Researcher: Which surface of the target does the binder cover? The target is a RelE/ParE family toxin from Algoriphagus, the toxin half of a type II toxin-antitoxin pair, and the binder is a nanobody. Numbering runs straight along each chain as shown.

Target: MASEYDVTWTDFAEKQLDMIFDYYLLEAGHGIARKIVLNLIRKVEILKSFPETGQIEHLLPDEFRYLVEGNYKILYFIDSKSVVVIDVFDTRRNHTGIKRALE

Starting nanobody: EVQLQASGGGLVQPGGSLRLSCAASGIKRKIYMMSWYRQAPGKQREVVATIFISGPPYYQDSVEGRFTISRDMAKNTVYLQMNSLKPEDTAVYFCNAVVINAGPEEYWGQGTQVTVSS

In silico complex, binder last:
Amino acid sequence: MASEYDVTWTDFAEKQLDMIFDYYLLEAGHGIARKIVLNLIRKVEILKSFPETGQIEHLLPDEFRYLVEGNYKILYFIDSKSVVVIDVFDTRRNHTGIKRALE
Amino acid sequence: EVQLQASGGGLVQPGGSLRLSCAASGIKRKIYMMSWYRQAPGKQREVVATIFISGPPYYQDSVEGRFTISRDMAKNTVYLQMNSLKPEDTAVYFCNAVVINAGPEEYWGQGTQVTVSS
């Protein structure tokens, strides 16, 4: 029987979703923007039952992992029975999420 | 169990106003965004307005300036203030919620009829 983890998003990670929505709202319209954000949220839901599904982020301690959805990397860490999503970023751009995790 | 209860529809004359409410119950997690959609007879359902945790709300071009979406975060309730109503606003209005950390991540309410007719 798999135990369920509490999955939460930091304020920074939620703001990253807002920025992604706003970007696609302008570039492709509401429907596409909504679909992209829903896909990211849906991808994270897997972690409730399978928190170790993501790949280990080798620039950080072993509790830090990531998932890939489309062009986006979803960075999270595992702490006891909690999964905390700390960043969502475009893999083709530089991001500060890894630095925030170290802080 | 998550439920969305939409209310506030009715019959109104052109130029009139209505205020729709959508109360979310059973949600113990954060609602990421809430939207109002509408579906007129013989047409596809379309987004009317969306409100986020932060940032400005989104409005469909045909309603911007006339409709205002707002929410009460303590009550998990979203509102749609509809002013200067036109016959083309006649539709069943549905609320939608996207929830972070829940499965399913998306919920739909029952519709409320808005009829704008002289």

Modeller: It covers a mostly helical face plus the edge of a strand. Leu17, Phe21, Leu25, Val37, Leu38 and Ile41 form a greasy strip. Around it lie acidic Glu14, Asp18, Asp22 and Glu45, and basic His30, Arg34, Arg42 and Lys48. The strand offers Asp6, Val7 and Trp9. None of these nanobodies has been made or assayed; structures and binding effects alike are computed.

Researcher: Take a design with four substitutions: threonine in place of Ser54, isoleucine in place of Tyr58, phenylalanine in place of Val98 and aspartate in place of Gly103. Ser54 hydrogen-bonds to the target's Asp18, Tyr58 packs on Leu25 and His30, Val98 packs on Leu38, and Gly103 only grazes Glu45 and Lys48.

Modeller: It is a much poorer predicted binder, so the starting design stays the running best. The model settles on no reliable arrangement, so there are no new contacts to read. Aspartate near Glu45 would bring like charges together, which may contribute, but four simultaneous changes can't be separated.

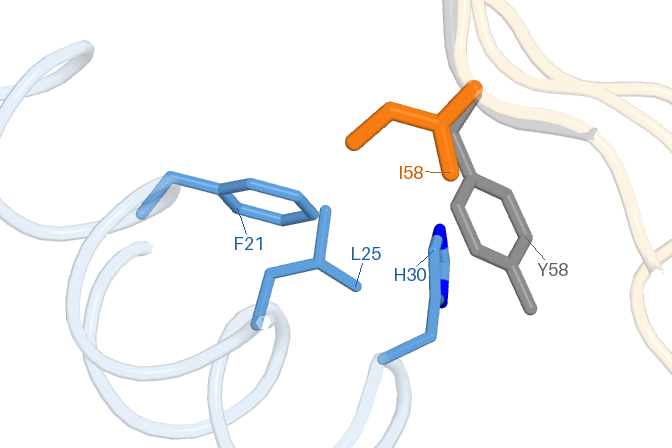
Isoleucine in place of Tyr58, near target residues Phe21, Leu25 and His30; old side chain gray, new one orange, target blue. In every panel, a dashed line is a polar contact in that particular model; the text follows the consensus of the predictions, so the two can differ.

Researcher: Next, histidine in place of Tyr32 and valine in place of Ser54. Tyr32 packs on Leu17 and Val37 and hydrogen-bonds to Asp18, both side chain and backbone. Ser54 also bonds to Asp18.

Modeller: This design comes out behind in the prediction and is set aside. His32 packs on Glu14 and Leu17 and keeps a hydrogen bond to Asp18, but loses Val37. Val54 rests on Lys15 instead of bonding to Asp18. A likely factor is that valine cannot replace serine's hydrogen bond, though the pair isn't separated.

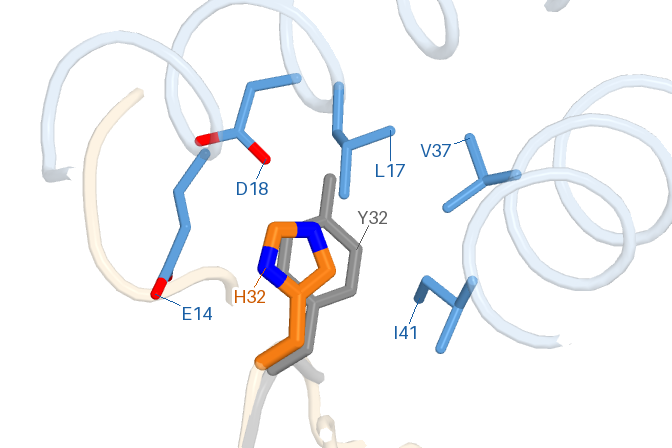
Histidine in place of Tyr32, with target residues Glu14, Leu17, Asp18, Val37 and Ile41.

Researcher: What about isoleucine in place of Val98, alone? The valine packs on the target's Leu38.

Modeller: Predicted binding is essentially unchanged, and the running best stays. Ile98 packs on Leu38 just as valine does, probably because both are compact and greasy.

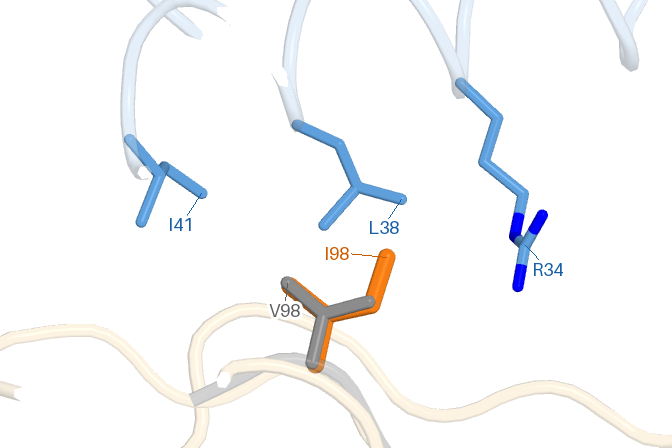
Isoleucine in place of Val98, with target residues Arg34, Leu38 and Ile41.

Researcher: And tryptophan in place of Tyr58, which packs on Leu25 and His30?

Modeller: That substitution is predicted to boost binding, and it is carried forward. Trp58 packs on the same two residues. Its larger aromatic surface may cover them better, although the list of contacts doesn't change.

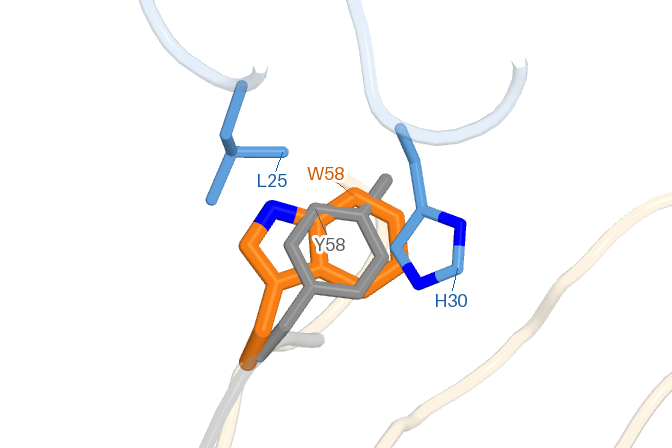
Tryptophan in place of Tyr58, with target residues Leu25 and His30.

Researcher: On that background, try leucine in place of Ile100 and glutamine in place of Ala102. Ile100 packs on Trp9 and Ile41; Ala102 packs on Lys48.

Modeller: The design is expected to be a stronger binder and becomes the running best. Leu100 keeps Trp9 and Ile41 and adds Glu14, while Gln102 hardly meets Lys48. Nearby, the binder's Arg29 gains a salt bridge with Asp6. Leucine's different branching may suit this pocket, but the two substitutions aren't tested apart.

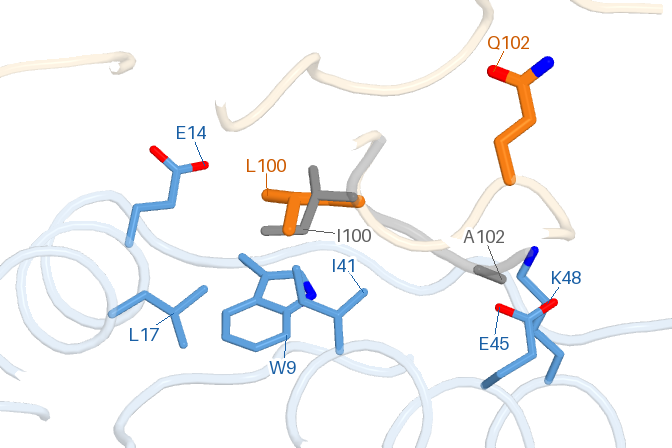
Leucine in place of Ile100 and glutamine in place of Ala102, with target residues Trp9, Glu14, Leu17, Ile41, Glu45 and Lys48.

Researcher: Now glutamine in place of both Tyr32 and Gly103. Tyr32 packs on Leu17, Asp18 and Val37, with hydrogen bonds to Asp18 and to the backbone of Leu17 and Asp18. Gly103 lies loosely by Glu45 and Lys48.

Modeller: The pair is predicted to diminish binding, so neither is kept. Gln32 packs on Leu17 and Ile41 and still bonds to Asp18, but gives up Val37. Gln103 packs on Glu45. Losing an aromatic ring from the greasy strip is a plausible cause, with glutamine at 103 not ruled out.

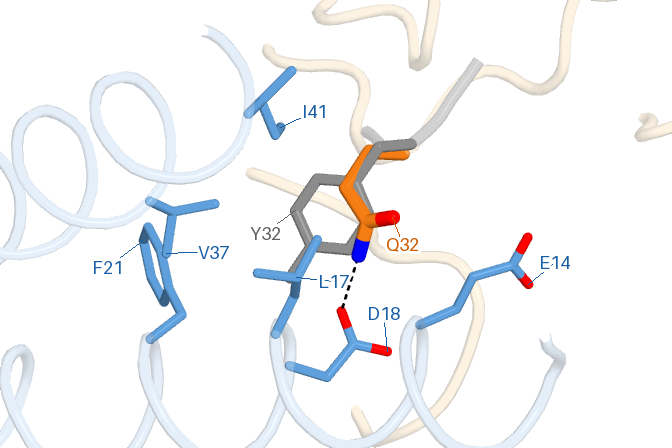
Glutamine in place of Tyr32, with target residues Glu14, Leu17, Asp18, Phe21, Val37 and Ile41.

Researcher: Suppose position 32 stays aromatic: phenylalanine in place of Tyr32, together with leucine in place of Phe52, which packs on Phe21.

Modeller: This one comes out ahead in the prediction, and both substitutions are carried forward. Phe32 loses the hydrogen bonds but still packs on Leu17, Asp18 and Val37. Leu52 packs on Asp18 as well as Phe21. Perhaps the ring's greasy contact matters more than its hydroxyl, but the credit can't be divided.

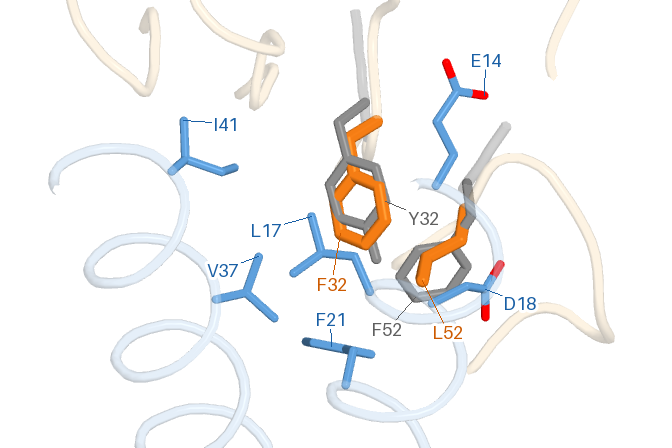
Phenylalanine in place of Tyr32 and leucine in place of Phe52, with target residues Glu14, Leu17, Asp18, Phe21, Val37 and Ile41.

Researcher: Consider four together: lysine in place of Arg29, arginine in place of Lys30, asparagine in place of Pro56 and threonine in place of Pro57. Arg29 has a salt bridge with Asp6 and a hydrogen bond to the backbone of Val7. Lys30 packs on Glu14 and pairs with its charge. The prolines make no steady contact.

Modeller: The set is predicted to stabilize the complex and becomes the running best. Lys29 and Arg30 keep their predecessors' contacts, Asn56 gains a hydrogen bond to Asp22, and Thr57 touches nothing steadily. The new polar contact at 56 may help, but nothing here isolates it.

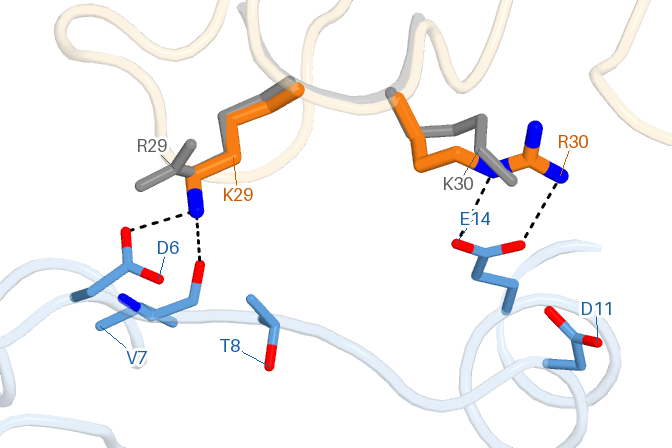
Lysine in place of Arg29 and arginine in place of Lys30, with target residues Asp6, Val7, Thr8, Asp11 and Glu14.

Researcher: What if tyrosine stands in place of both Arg30 and Asn56? Arg30 has its salt bridge with Glu14, and Asn56 its bond to Asp22.

Modeller: Predicted binding falls sharply, and the design is dropped. Tyr30 makes only glancing contact with Thr8, Trp9 and Glu14, while Tyr56 packs on Asp22. Tyrosine has no positive charge to pair with Glu14, a likely part of the loss, though Tyr56 may share the blame.

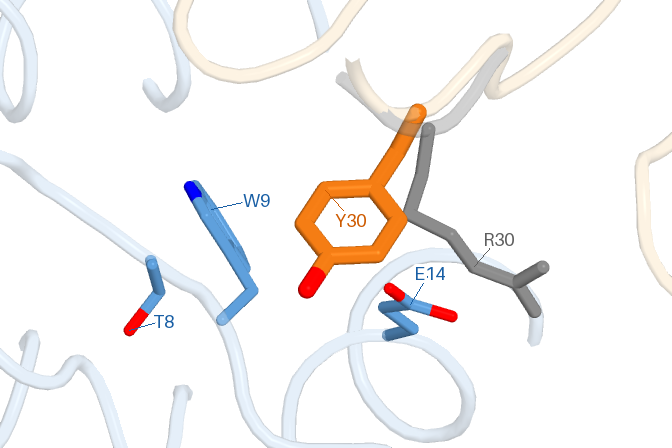
Tyrosine in place of Arg30, with target residues Thr8, Trp9 and Glu14.

Researcher: Try glycine in place of Asn101 and serine in place of Gly103. Asn101 packs on Val7 and Val44 and hydrogen-bonds to Trp9, Glu45, the backbone of Ile41 and, through its own backbone, Lys48. Gly103 barely meets Glu45 and Lys48.

Modeller: The prediction shows no real difference, so the running best stands. Gly101 keeps only backbone hydrogen bonds, to Glu45 and Lys48. Ser103 now bonds to those same two residues, which may offset the lost side chain.

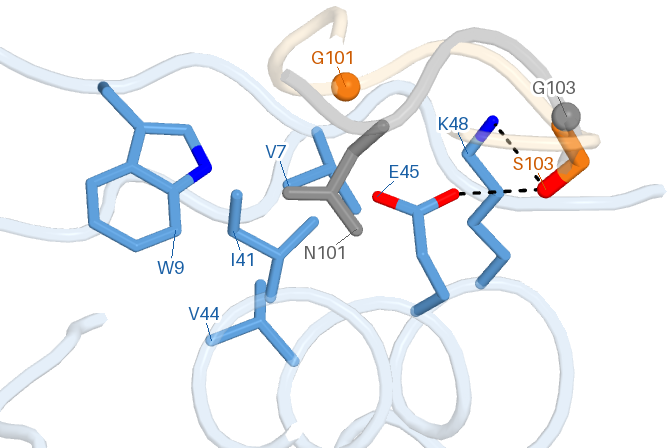
Glycine in place of Asn101 and serine in place of Gly103, with target residues Val7, Trp9, Ile41, Val44, Glu45 and Lys48.

Researcher: How much does Asn56 matter? Put serine in place of it, giving up the hydrogen bond to Asp22.

Modeller: The design is predicted to bind about as well as the running best, which stays. Ser56 only brushes Asp22, being shorter. That hydrogen bond seems to contribute little.

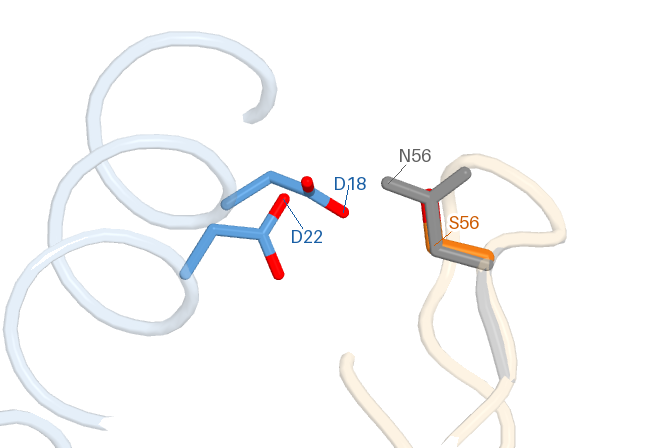
Serine in place of Asn56, with target residues Asp18 and Asp22.

Researcher: Then leucine in place of Asn56 and aspartate in place of Asn101, whose contacts span Val7, Trp9, Ile41, Val44, Glu45 and Lys48.

Modeller: It is a poorer predicted binder and isn't kept. Leu56 packs on Asp22. Asp101 packs on Val7, Thr8 and Trp9 and bonds to Trp9, but abandons Ile41, Val44, Glu45 and Lys48. A negative charge is a poor match for nearby Glu45, a possible reason, though Leu56 could also contribute.

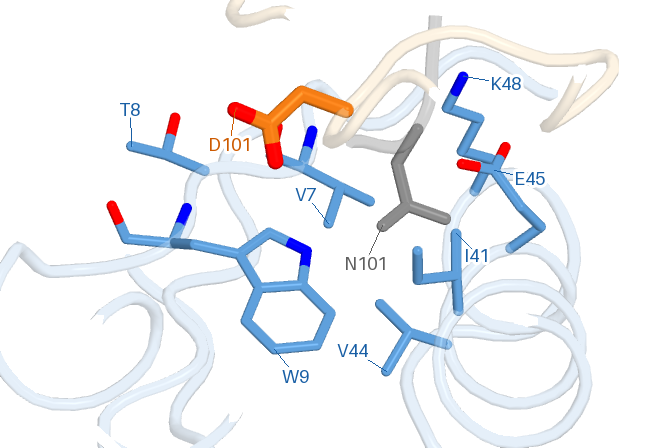
Aspartate in place of Asn101, with target residues Val7, Thr8, Trp9, Ile41, Val44, Glu45 and Lys48.

Researcher: Does position 58 still need its larger ring? Test tyrosine in place of Trp58, which packs on Leu25 and His30.

Modeller: The two are level in the prediction, and tryptophan stays. Tyr58 packs on the same pair, presumably because either aromatic ring can cover them. Tryptophan's earlier advantage doesn't show on this background, and the contacts don't say why.

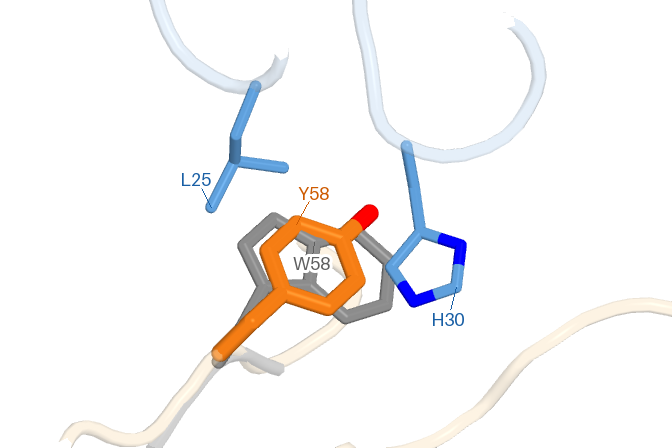
Tyrosine in place of Trp58, with target residues Leu25 and His30.

Researcher: Here is a more polar set: glutamate in place of Phe32, threonine in place of Leu52, asparagine in place of Val98 and arginine in place of Leu100. Phe32 packs on Leu17, Asp18, Phe21 and Val37; Leu52 on Asp18 and Phe21; Val98 on Leu38; Leu100 on Trp9, Glu14 and Ile41.

Modeller: The set is predicted to destabilize the complex severely, and all four are rejected. No trustworthy arrangement emerges, so new contacts can't be described. Putting polar or charged groups against a greasy strip is the probable problem, without singling out any one.

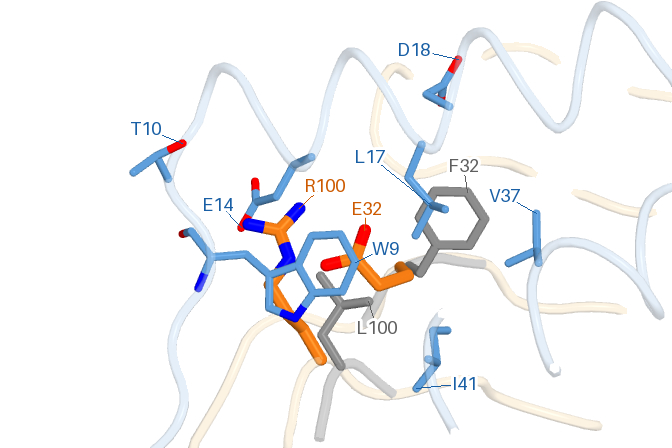
Arginine in place of Leu100 and glutamate in place of Phe32, with target residues Trp9, Thr10, Glu14, Leu17, Asp18, Val37 and Ile41.

Researcher: Test position 52 by itself, then: asparagine in place of Leu52, which packs on Asp18 and Phe21.

Modeller: Predicted binding holds steady, and leucine remains. Asn52 loses Phe21 but hydrogen-bonds to Asp18 and Asp22, so polar contacts may make up for the greasy one.

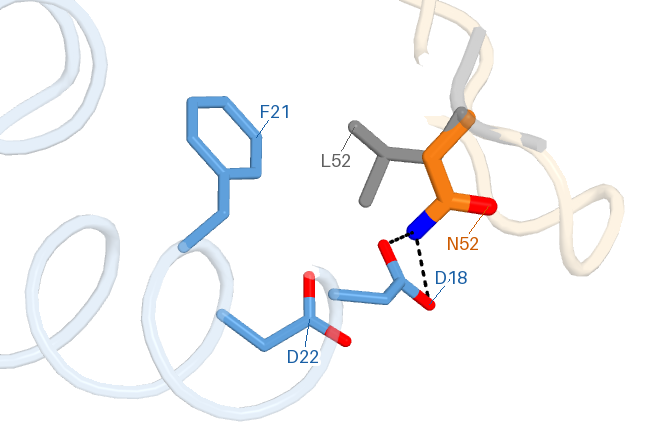
Asparagine in place of Leu52, with target residues Asp18, Phe21 and Asp22.

Researcher: Next, methionine in place of Ser54 and isoleucine in place of Glu105. Ser54 hydrogen-bonds to Asp18 through both side chain and backbone. Glu105 packs on Ile41 and Arg42 and forms a salt bridge with Arg42.

Modeller: This design neither gains nor loses appreciably in the prediction, so the running best stays. Met54 keeps the backbone bond and packs on Glu14, Lys15 and Asp18. Ile105 gives up the salt bridge but packs on Leu38, Ile41 and Arg42; added greasy contact may compensate.

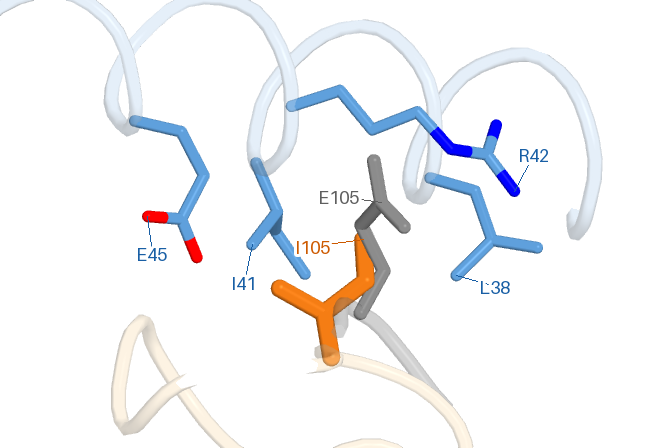
Isoleucine in place of Glu105, with target residues Leu38, Ile41, Arg42 and Glu45.

Researcher: Would a negative charge at 52 be tolerated? Place glutamate there in place of Leu52, near Asp18 and Phe21.

Modeller: It is predicted to bind about equally well, and the running best is unchanged. Glu52 packs on Phe21 but sits near the like charges of Asp18 and Asp22. Repulsion would be expected to cost something; the contacts don't explain why it doesn't.

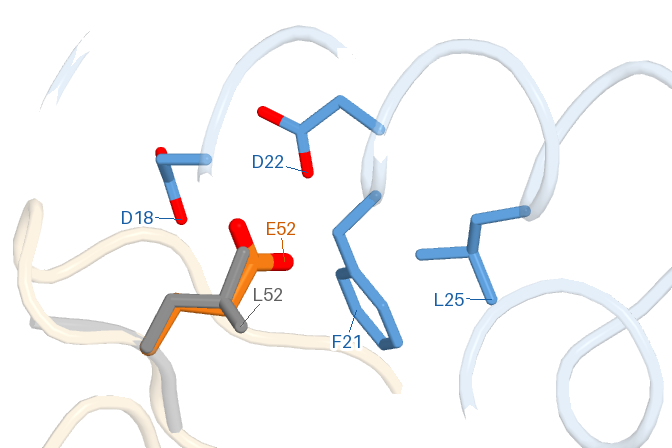
Glutamate in place of Leu52, with target residues Asp18, Phe21, Asp22 and Leu25.

Researcher: Now lysine in place of Asn101 alone, replacing that network from Val7 to Lys48.

Modeller: It is expected to be a far weaker binder and is discarded. Lys101 merely skims Val7, Thr8 and Glu45, and the binder's Lys29 loses its contacts with Asp6 and Val7. The longer side chain probably doesn't fit where asparagine does.

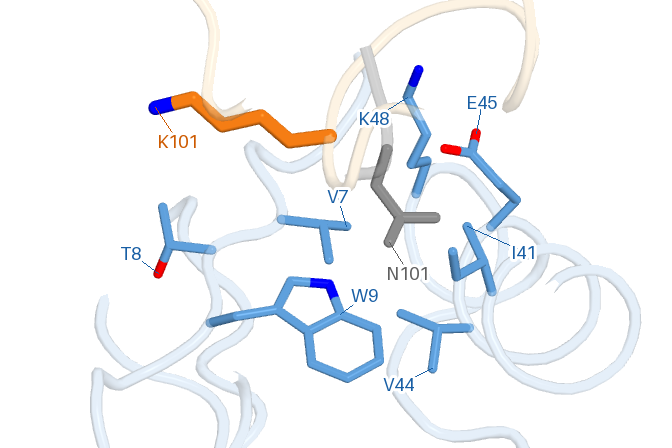
Lysine in place of Asn101, with target residues Val7, Thr8, Trp9, Ile41, Val44, Glu45 and Lys48.

Researcher: And asparagine in place of Ile53 with tyrosine in place of Glu105? Ile53 packs on Glu14; Glu105 packs on Ile41 and Arg42 and pairs with Arg42's charge.

Modeller: The design comes out far behind in the prediction, so neither is adopted. Asn53 hydrogen-bonds to Glu14. Tyr105 packs on Ile41 and Glu45 and bonds to Glu45, but loses Arg42. Tyrosine can't replace the salt bridge, a possible reason, though the role of Asn53 is unresolved.

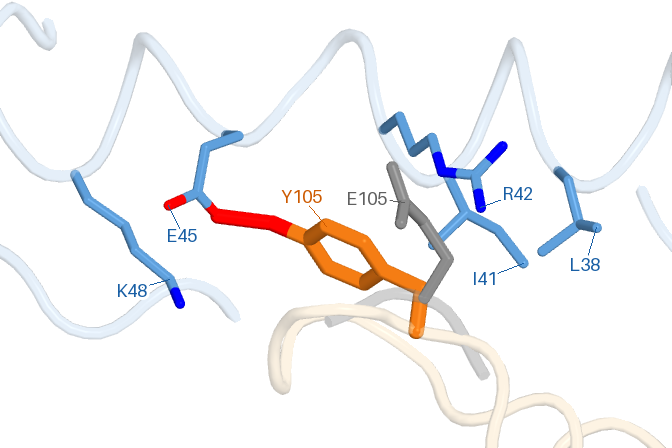
Tyrosine in place of Glu105, with target residues Leu38, Ile41, Arg42, Glu45 and Lys48.

Researcher: Which design is the overall best?

Modeller: The one carrying Lys29, Arg30, Phe32, Leu52, Asn56, Thr57, Trp58, Leu100 and Gln102. It is predicted to bind far better than the starting design.

Final nanobody: EVQLQASGGGLVQPGGSLRLSCAASGIKKRIFMMSWYRQAPGKQREVVATILISGNTWYQDSVEGRFTISRDMAKNTVYLQMNSLKPEDTAVYFCNAVVLNQGPEEYWGQGTQVTVSS

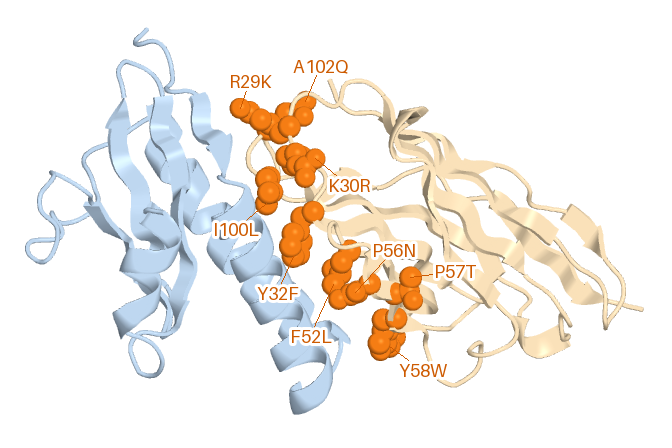
The whole final complex, target pale blue and binder pale orange, with side chains that differ from the start as orange spheres.

Researcher: So what does this target want from a binder?

Modeller: The predictions favor a greasy centre with matched charges around it. Position 32 suits an aromatic residue, with phenylalanine in the best design; histidine, glutamine and glutamate all appear in weaker combinations. Position 58 wants tryptophan or tyrosine over Leu25 and His30. Position 98 takes valine or isoleucine against Leu38, and leucine serves well at 100 beside Trp9 and Ile41.

At the rim, keep positive charge at 29 and 30 to meet Asp6 and Glu14. At 101, keep asparagine: lysine alone is very costly, aspartate is doubtful, and glycine is tolerated alongside Ser103. At 105, glutamate pairs with Arg42; isoleucine passes in combination, while tyrosine appears in a much weaker pair. Positions 52 and 56 are more forgiving, though leucine or tyrosine at 56 appears only in weaker designs. Met33, Thr50 and Glu106 also touch the target but are never varied, so their importance remains open. Above all, avoid polar or charged groups against the greasy strip and avoid stripping away the charges that answer Glu14 and Asp6.